The target is a dienelactone hydrolase domain-containing protein from a flowering plant, possibly just one domain of it. The site is formed by loops, neighboring helices and a little strand, and it mixes aromatic, aliphatic and acidic side chains.

Target sequence: MLRSFLASQEPTVELHILNFIETFDAYVVGKEDAPGIVVLQEWWGVDFEIKNHAVKISQLGPGFKALIPDLYRGKVGLDVAEAQHLMDGLDWQGAVKDIRASANWLKANGSKKVWLFVYLLD

The binder is a nanobody, numbered sequentially along its chain rather than by an antibody scheme.

Starting sequence: EVQLQESGGGLVQAGGSLRLSCAASGSTIKYLNSGWYRQAPGKQREVVAVILFFGLPIYVDSVKGRFTISRDNAKNTVYLQMNSLKPEDTAVYYCNVRQKGPGIINEWGKGTLVTVSS

Computed backbone of the complex, before any changes:
């Protein structure tokens, strides 16, 4: 249930990751053997903005393999009410499991070190 | 538009404690990423702690175990409990709320001074 479309210099691919309870998709970009970064979505879901940020992160310094776990399982809020509903349904302990599974996937798939990125860059 | 007001700064002896508050007005911060940043004289502003929109707190290594970030959605307020304060914690502390995507939000408070004397 884990699928990878990673390749050197490829832009964005989707992955299936198992966290102990269910499979979930992830968005990954960067060189196969680069250090890993788990990039967290905002309350809208995995939209164009966070995917674009993951690409930019993958190009910083020596290069990173950036992975966005899809905490909303493919759903994206297109307005405030929808985003609010999705966020209210999110279990943060489940989100922590998704983050851990994503870091483990990166370690198993070429990244010797893995970091967590949150909106620390402007 | 969200407006932020920090309070709770002051002078404290090393080993002491302070609780910073960041009251938000204008709209709810429940769905935003919130954080505390600090800036010492002559240095760049640096992150201290963030609390993600779904409630997960994240800390820089230098404050782990000493500082606790929390959010009270009913009061629309973010807190930073600072324990075991050290002179190197001396800085102006800023509250920030952020949301990227449709309708970008990036709002800062004016800051509250924390001075830790040895």
């Amino acid at each position: 249930m884990l699928r990878s479309f990673l390749a050197s210099q490829e832009p964005t691919v989707e992955l299936h990751i198992l966290n102990f309870i269910e499979t979930f998709d992830a968005y990954v970009v960067g060189k196969e053997d680069a250090p890993g970064i788990v990039v967290l979505q905002e309350w809208w879901g995995v939209d164009f903005e966070i995917k674009n940020h993951a690409v930019k992160i993958s190009q910083l310094g020596p290069g990173f393999k950036a992975l966005i776990p899809d905490l909303y399982r493919g759903k994206v809020g297109l307005d405030v009410a929808e985003a609010q509903h999705l966020m209210d349904g999110l279990d943060w302990q489940g989100a922590v499991k998704d983050i851990r599974a994503s870091a483990n996937w990166l370690k198993a798939n070429g990244s010797k070190k893995v970091w967590l990125f949150v909106y620390l860059l402007d | 538009e969200v407006q932020l007001q920090e309070s709770g700064g002051g002078l404290v002896q090393a080993g002491g404690s302070l609780r910073l508050s960041c009251a938000a007005s204008g709209s709810t911060i429940k769905y935003l990423n919130s954080g505390w940043y600090r800036q010492a004289p002559g240095k760049q502003r640096e992150v201290v702690a963030v609390i993600l929109f779904f409630g997960l707190p994240i800390y820089v290594d230098s404050v782990k175990g000493r500082f606790t970030i929390s959010r009270d959605n009913a009061k629309n307020t973010v807190y930073l409990q600072m324990n075991s304060l050290k002179p190197e914690d001396t800085a102006v502390y800023y509250c920030n709320v952020r949301q990227k995507g449709p309708g970008i939000i990036n709002e800062w408070g004016k800051g509250t001074l924390v001075t830790v004397s040895s």

All structures and binding effects here are computed, and none has been tested by experiment. Each mutant is compared with the baseline, the best design up to that point. Mutations are always in the binder.

We begin in CDR2 with L52R, where the leucine rests against target V118. With the arginine in place, the binder is predicted to bind worse. The mutant has no reliable modeled pose, but a charge is probably a poor partner for this nonpolar surface.

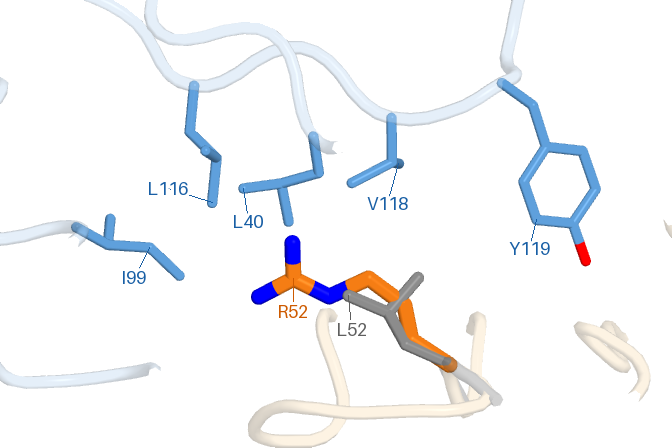
L52R laid onto the baseline's pose near target L40, L116 and V118, with the old side chain gray, the new one orange and target residues blue. Only one of the repeated predictions is pictured each time, with dashes for its possible hydrogen bonds; a bond that most other predictions lack is treated as absent in the text.

G35Y replaces a CDR1 glycine that has no consistent contact with the target. Predicted affinity holds. The tyrosine only grazes target V118, apparently too lightly to matter.

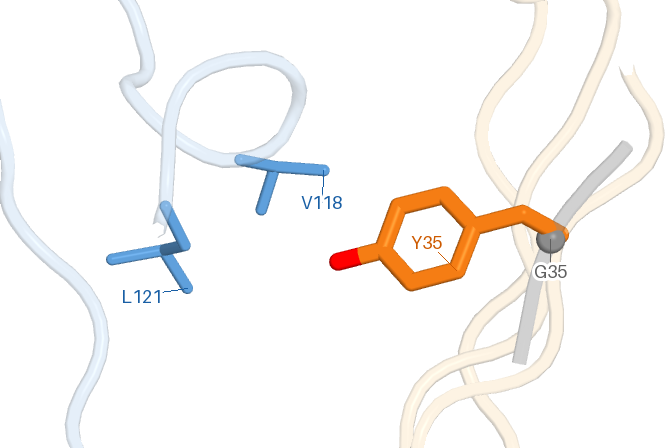
G35Y with target V118 and L121.

F54R changes a CDR2 ring that sits among target L71, L90, W92 and A95. According to the model, the mutation decreases binding. No dependable pose emerges, though we can infer that this hydrophobic pocket offers little to repay burying a charge.

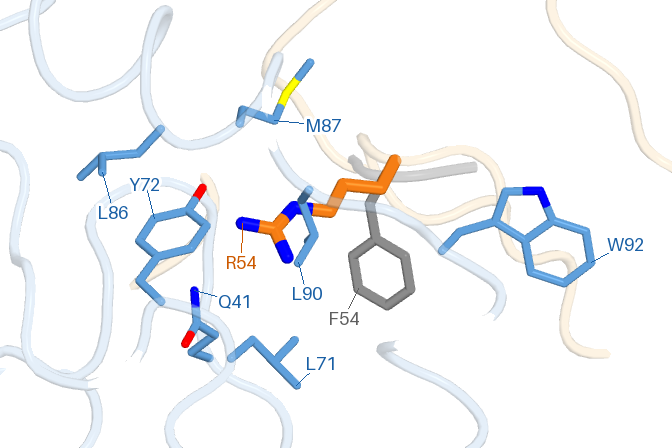
F54R laid onto the baseline's pose near target L71, L90 and W92.

L56I reshapes a CDR2 leucine lying against target W92 and V96. Applied to the baseline, it is predicted to be about neutral. The isoleucine keeps V96 but loses W92, while binder R98 gains contact with target L121. A different hydrophobic shape seems acceptable here.

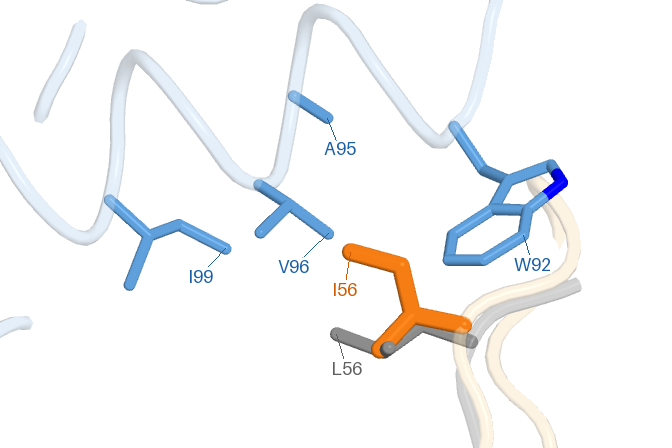
L56I with target W92, A95 and V96.

N106R is in CDR3, where the asparagine just brushes target D122. When it is introduced, modeled binding is essentially unchanged. The arginine finds no steady partner, so placing a positive charge near an acid does not guarantee a salt bridge.

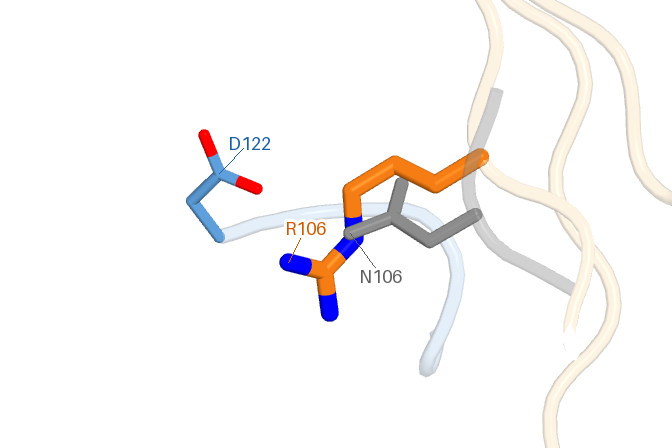
N106R with target D122.

F53L replaces a CDR2 ring that meets target E42, W43 and M87. With leucine there, the binder is expected to bind about as well. Contact with W43 and M87 survives, although E42 is lost and binder F54 slips from target A95. Leucine seems to cover enough of the same surface.

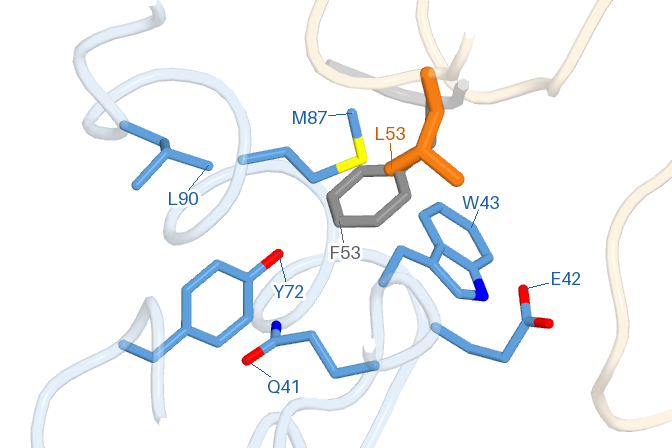
F53L with target E42, W43 and M87.

N106Y returns to the asparagine at the fringe of target D122. Computed affinity stays about level. The tyrosine skims target L121 and D122, binder R98 gains a salt bridge to target E42, and binder L52 loses target V118. These shifts may offset one another.

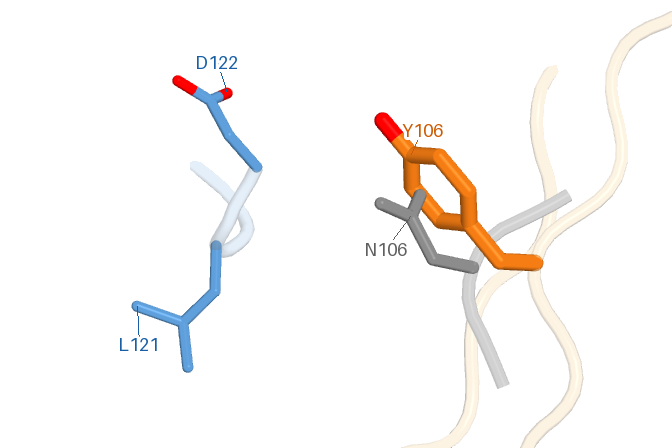
N106Y with target L121 and D122.

G101F adds a ring to a CDR3 glycine that lightly touches target W44 and E49. The model leaves binding largely unaffected. The phenylalanine lies against target E49, I50 and H53, and its backbone hydrogen-bonds to E42. However, binder Q99 loses its packing on target W43, and binder K100 loses packing on E42 and a backbone hydrogen bond to W44. The new contacts appear to come at the neighbors' expense.

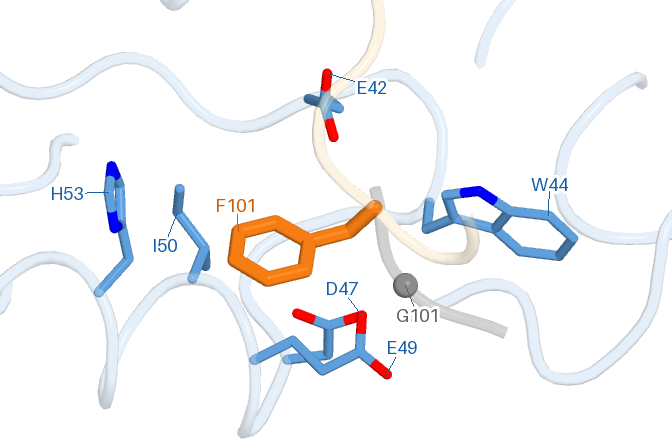
G101F with target E42, E49, I50 and H53.

Y31P changes a CDR1 tyrosine that spans target W43, Q84, M87 and D88. Applied to the baseline, it is predicted to favor binding, and the mutant becomes the new baseline. Proline keeps only W43 and M87. In CDR3, Q99 gains a hydrogen bond to target W44 and G101 a backbone hydrogen bond to target E42, while Q99 and K100 lose the same contacts as in the previous mutant. The contacts alone do not explain the gain, but proline may stiffen CDR1 while preserving its hydrophobic packing.

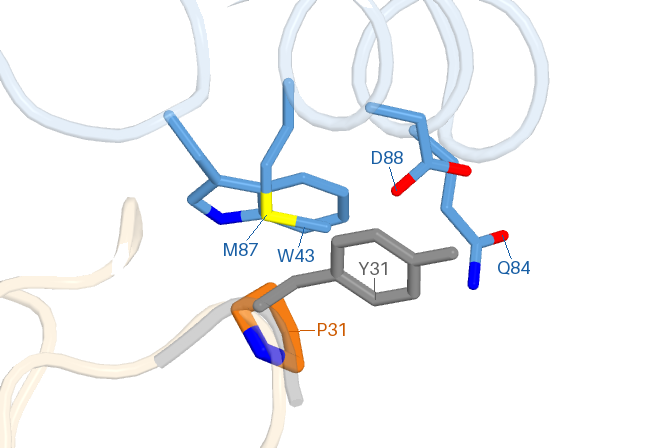
Y31P with target W43, Q84, M87 and D88.

G101K alters the glycine whose backbone now bonds to target E42. When it is introduced, predicted binding is weakened. The lysine keeps that bond, adds backbone bonding and packing with target W44, and forms a salt bridge with target D47. Yet binder Q99 loses its hold on W44, and binder K100 loses target H53. An exposed salt bridge may be too little compensation for disturbing the loop.

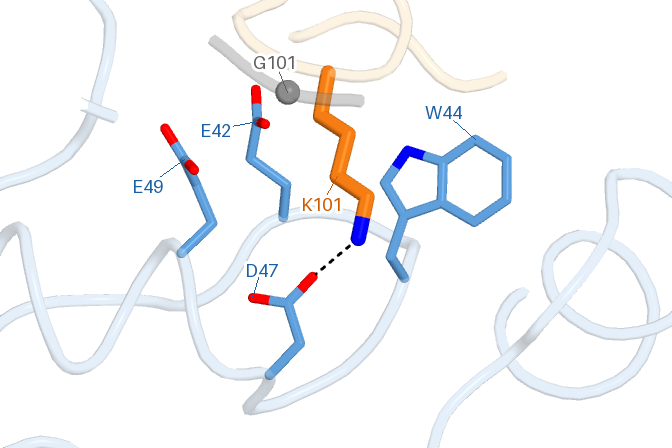
G101K with target E42, W44 and D47.

F54V shrinks the side chain nestled among target L71, L90, W92 and A95. With valine in place, the binder is predicted to bind far worse. The model cannot place this mutant with confidence. Since arginine also does poorly, the pocket probably needs both nonpolar character and bulk.

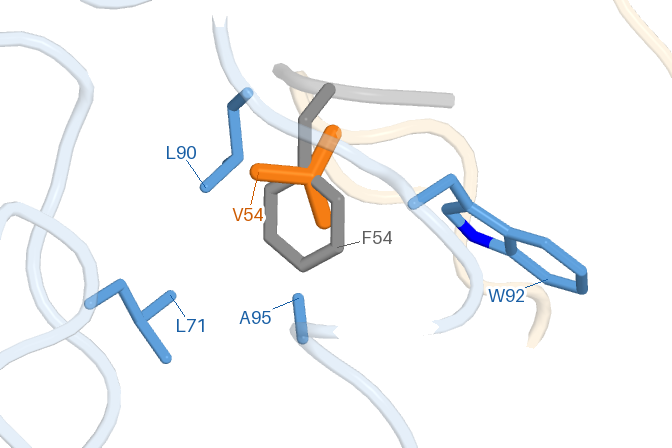
F54V with target L71, L90, W92 and A95.

L56Y enlarges the leucine that touches target W92 and V96. Expected affinity holds. Tyrosine keeps both partners, and together with the isoleucine result this suggests a roomy patch with little preference for shape.

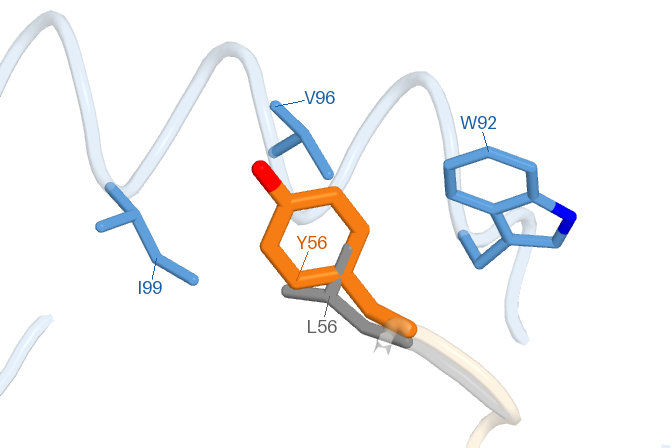
L56Y with target W92, V96 and I99.

F53M replaces a ring that, in this baseline, contacts target Q41, E42, W43, M87 and L90. According to the model, binding decreases sharply. There is no trustworthy pose to inspect. Flexible methionine may fill the space less well than a ring or a branched leucine, though leucine was tested on the earlier baseline.

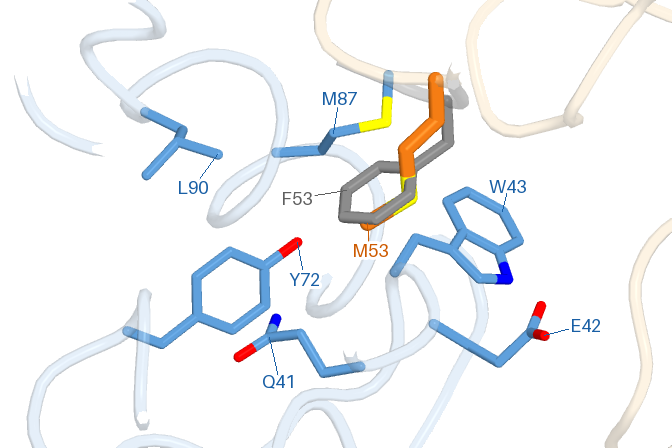
F53M with target Q41, E42, W43, M87 and L90.

I58L changes a CDR2 isoleucine that packs against target L116 and V118. Applied to the baseline, it is roughly neutral for computed binding. Leucine retains both contacts, although binder Q99 lets go of target W44. Either isomer seems to suit this aliphatic surface.

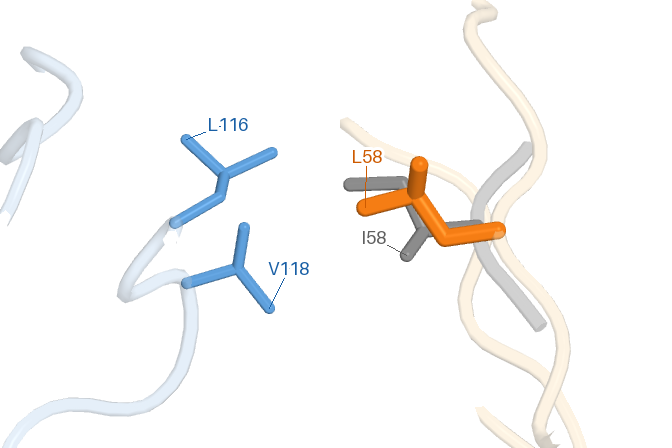
I58L with target L116 and V118.

S34L replaces a CDR1 serine with no lasting target contact. When it is introduced, predicted binding hardly moves. Leucine does not engage the target either, while binder F53 loses target Q41 and binder Q99 loses target W44. Added hydrophobicity probably earns nothing without a surface to meet.

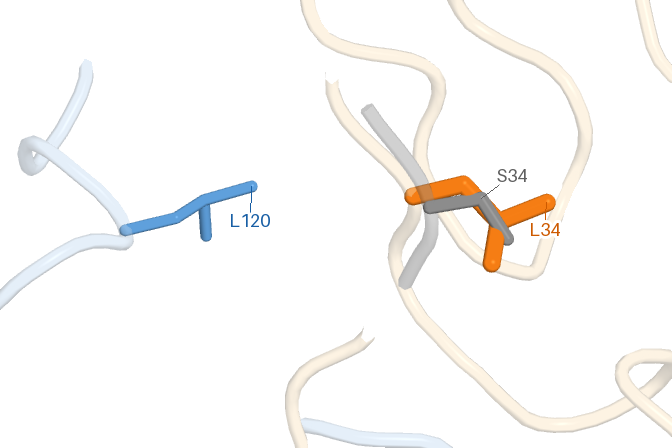
S34L with target L120.

K100L changes a CDR3 lysine that packs against target H53 and Y119 and bonds to E42 through its backbone. With leucine in place, the binder is expected to bind about the same. It keeps those interactions and adds packing on target E42 and I50, suggesting that the positive charge is dispensable.

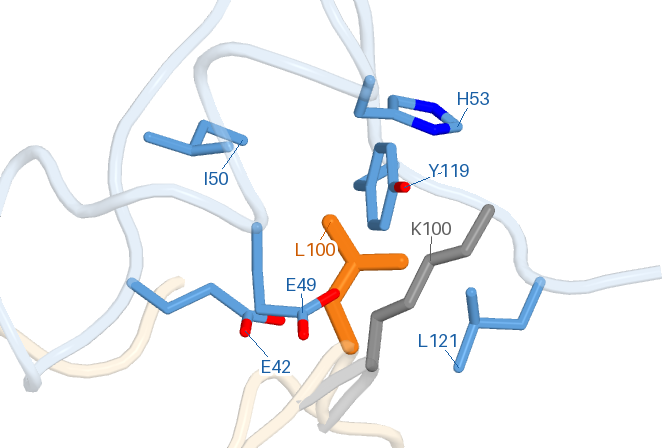
K100L with target E42, I50, H53 and Y119.

K100V puts a shorter side chain in place of that same lysine, beside target E42, H53 and Y119. As a result, predicted affinity increases, and this mutant becomes the baseline. Valine keeps the backbone bond and packs against target E42, I50 and H53, giving up Y119, while binder Q99 loses its packing on target W44. Leucine reaches these residues too, so valine's advantage may lie in its branch next to the backbone, which restrains the loop.

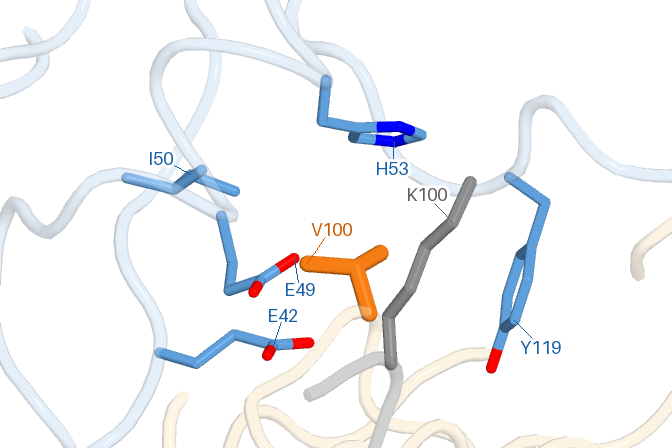
K100V with target E42, I50 and H53.

V100G removes the side chain that now meets target E42, I50 and H53. The model shows a large decrease in binding. Only the backbone bond to E42 remains at this position. Binder R98 loses target Y119, and binder Q99 gains packing on target W43 but loses E42 and its hydrogen bond to W44. Glycine probably both leaves a gap and loosens CDR3.

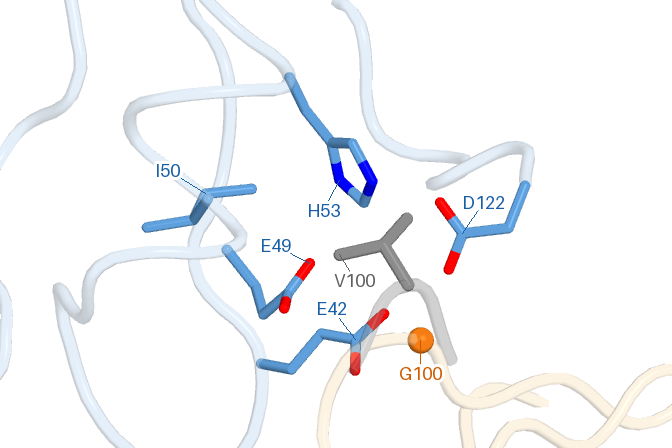
V100G with target E42, I50 and H53.

L52F enlarges a CDR2 leucine that, in this baseline, only grazes target L40. The mutation is predicted to favor binding and is carried forward. The ring packs against target L40 and V118, and binder F54 also gains L40. Phenylalanine appears to fill a nonpolar space that leucine underfills and arginine does not suit.

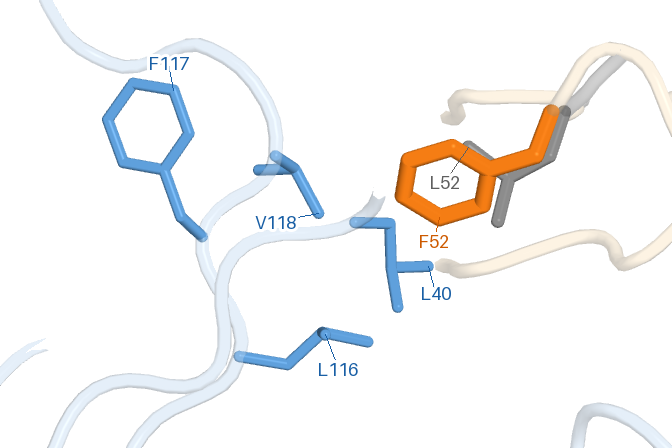
L52F with target L40, L116 and V118.

The best design overall combines Y31P, K100V and L52F. It is predicted to bind far better than the starting nanobody, and its interface is modeled with confidence.

Final sequence: EVQLQESGGGLVQAGGSLRLSCAASGSTIKPLNSGWYRQAPGKQREVVAVIFFFGLPIYVDSVKGRFTISRDNAKNTVYLQMNSLKPEDTAVYYCNVRQVGPGIINEWGKGTLVTVSS

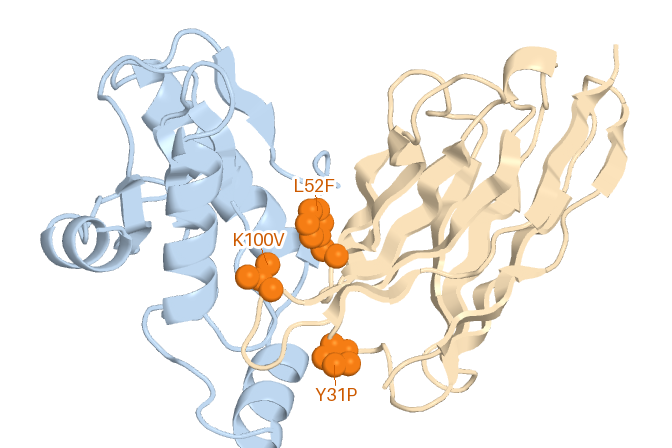
The final complex, with the target pale blue, the binder pale orange and the side chains that differ from the start shown as orange spheres.

For this target, the predictions favor a hydrophobic CDR2. Binder position 54 prefers a large ring against target L40, L90, W92 and A95, and position 52 does best with phenylalanine against L40 and V118. Position 53 takes phenylalanine or, on the starting design, leucine against target W43 and M87. Positions 56 and 58 accept the hydrophobic alternatives tried. In CDR1, proline is favored at 31, beside the salt bridge from binder K30 to target D88.

In CDR3, the predictions favor compact, branched valine at 100, with the backbones of 100 and 101 hydrogen-bonding to target E42 and binder Q99 bonding to target W43 and W44. They disfavor arginine at 52 or 54, valine at 54, methionine at 53, glycine at 100 and lysine at 101. The larger side chains tried at 34, 35 and 106 reach little of the target and bring no predicted benefit.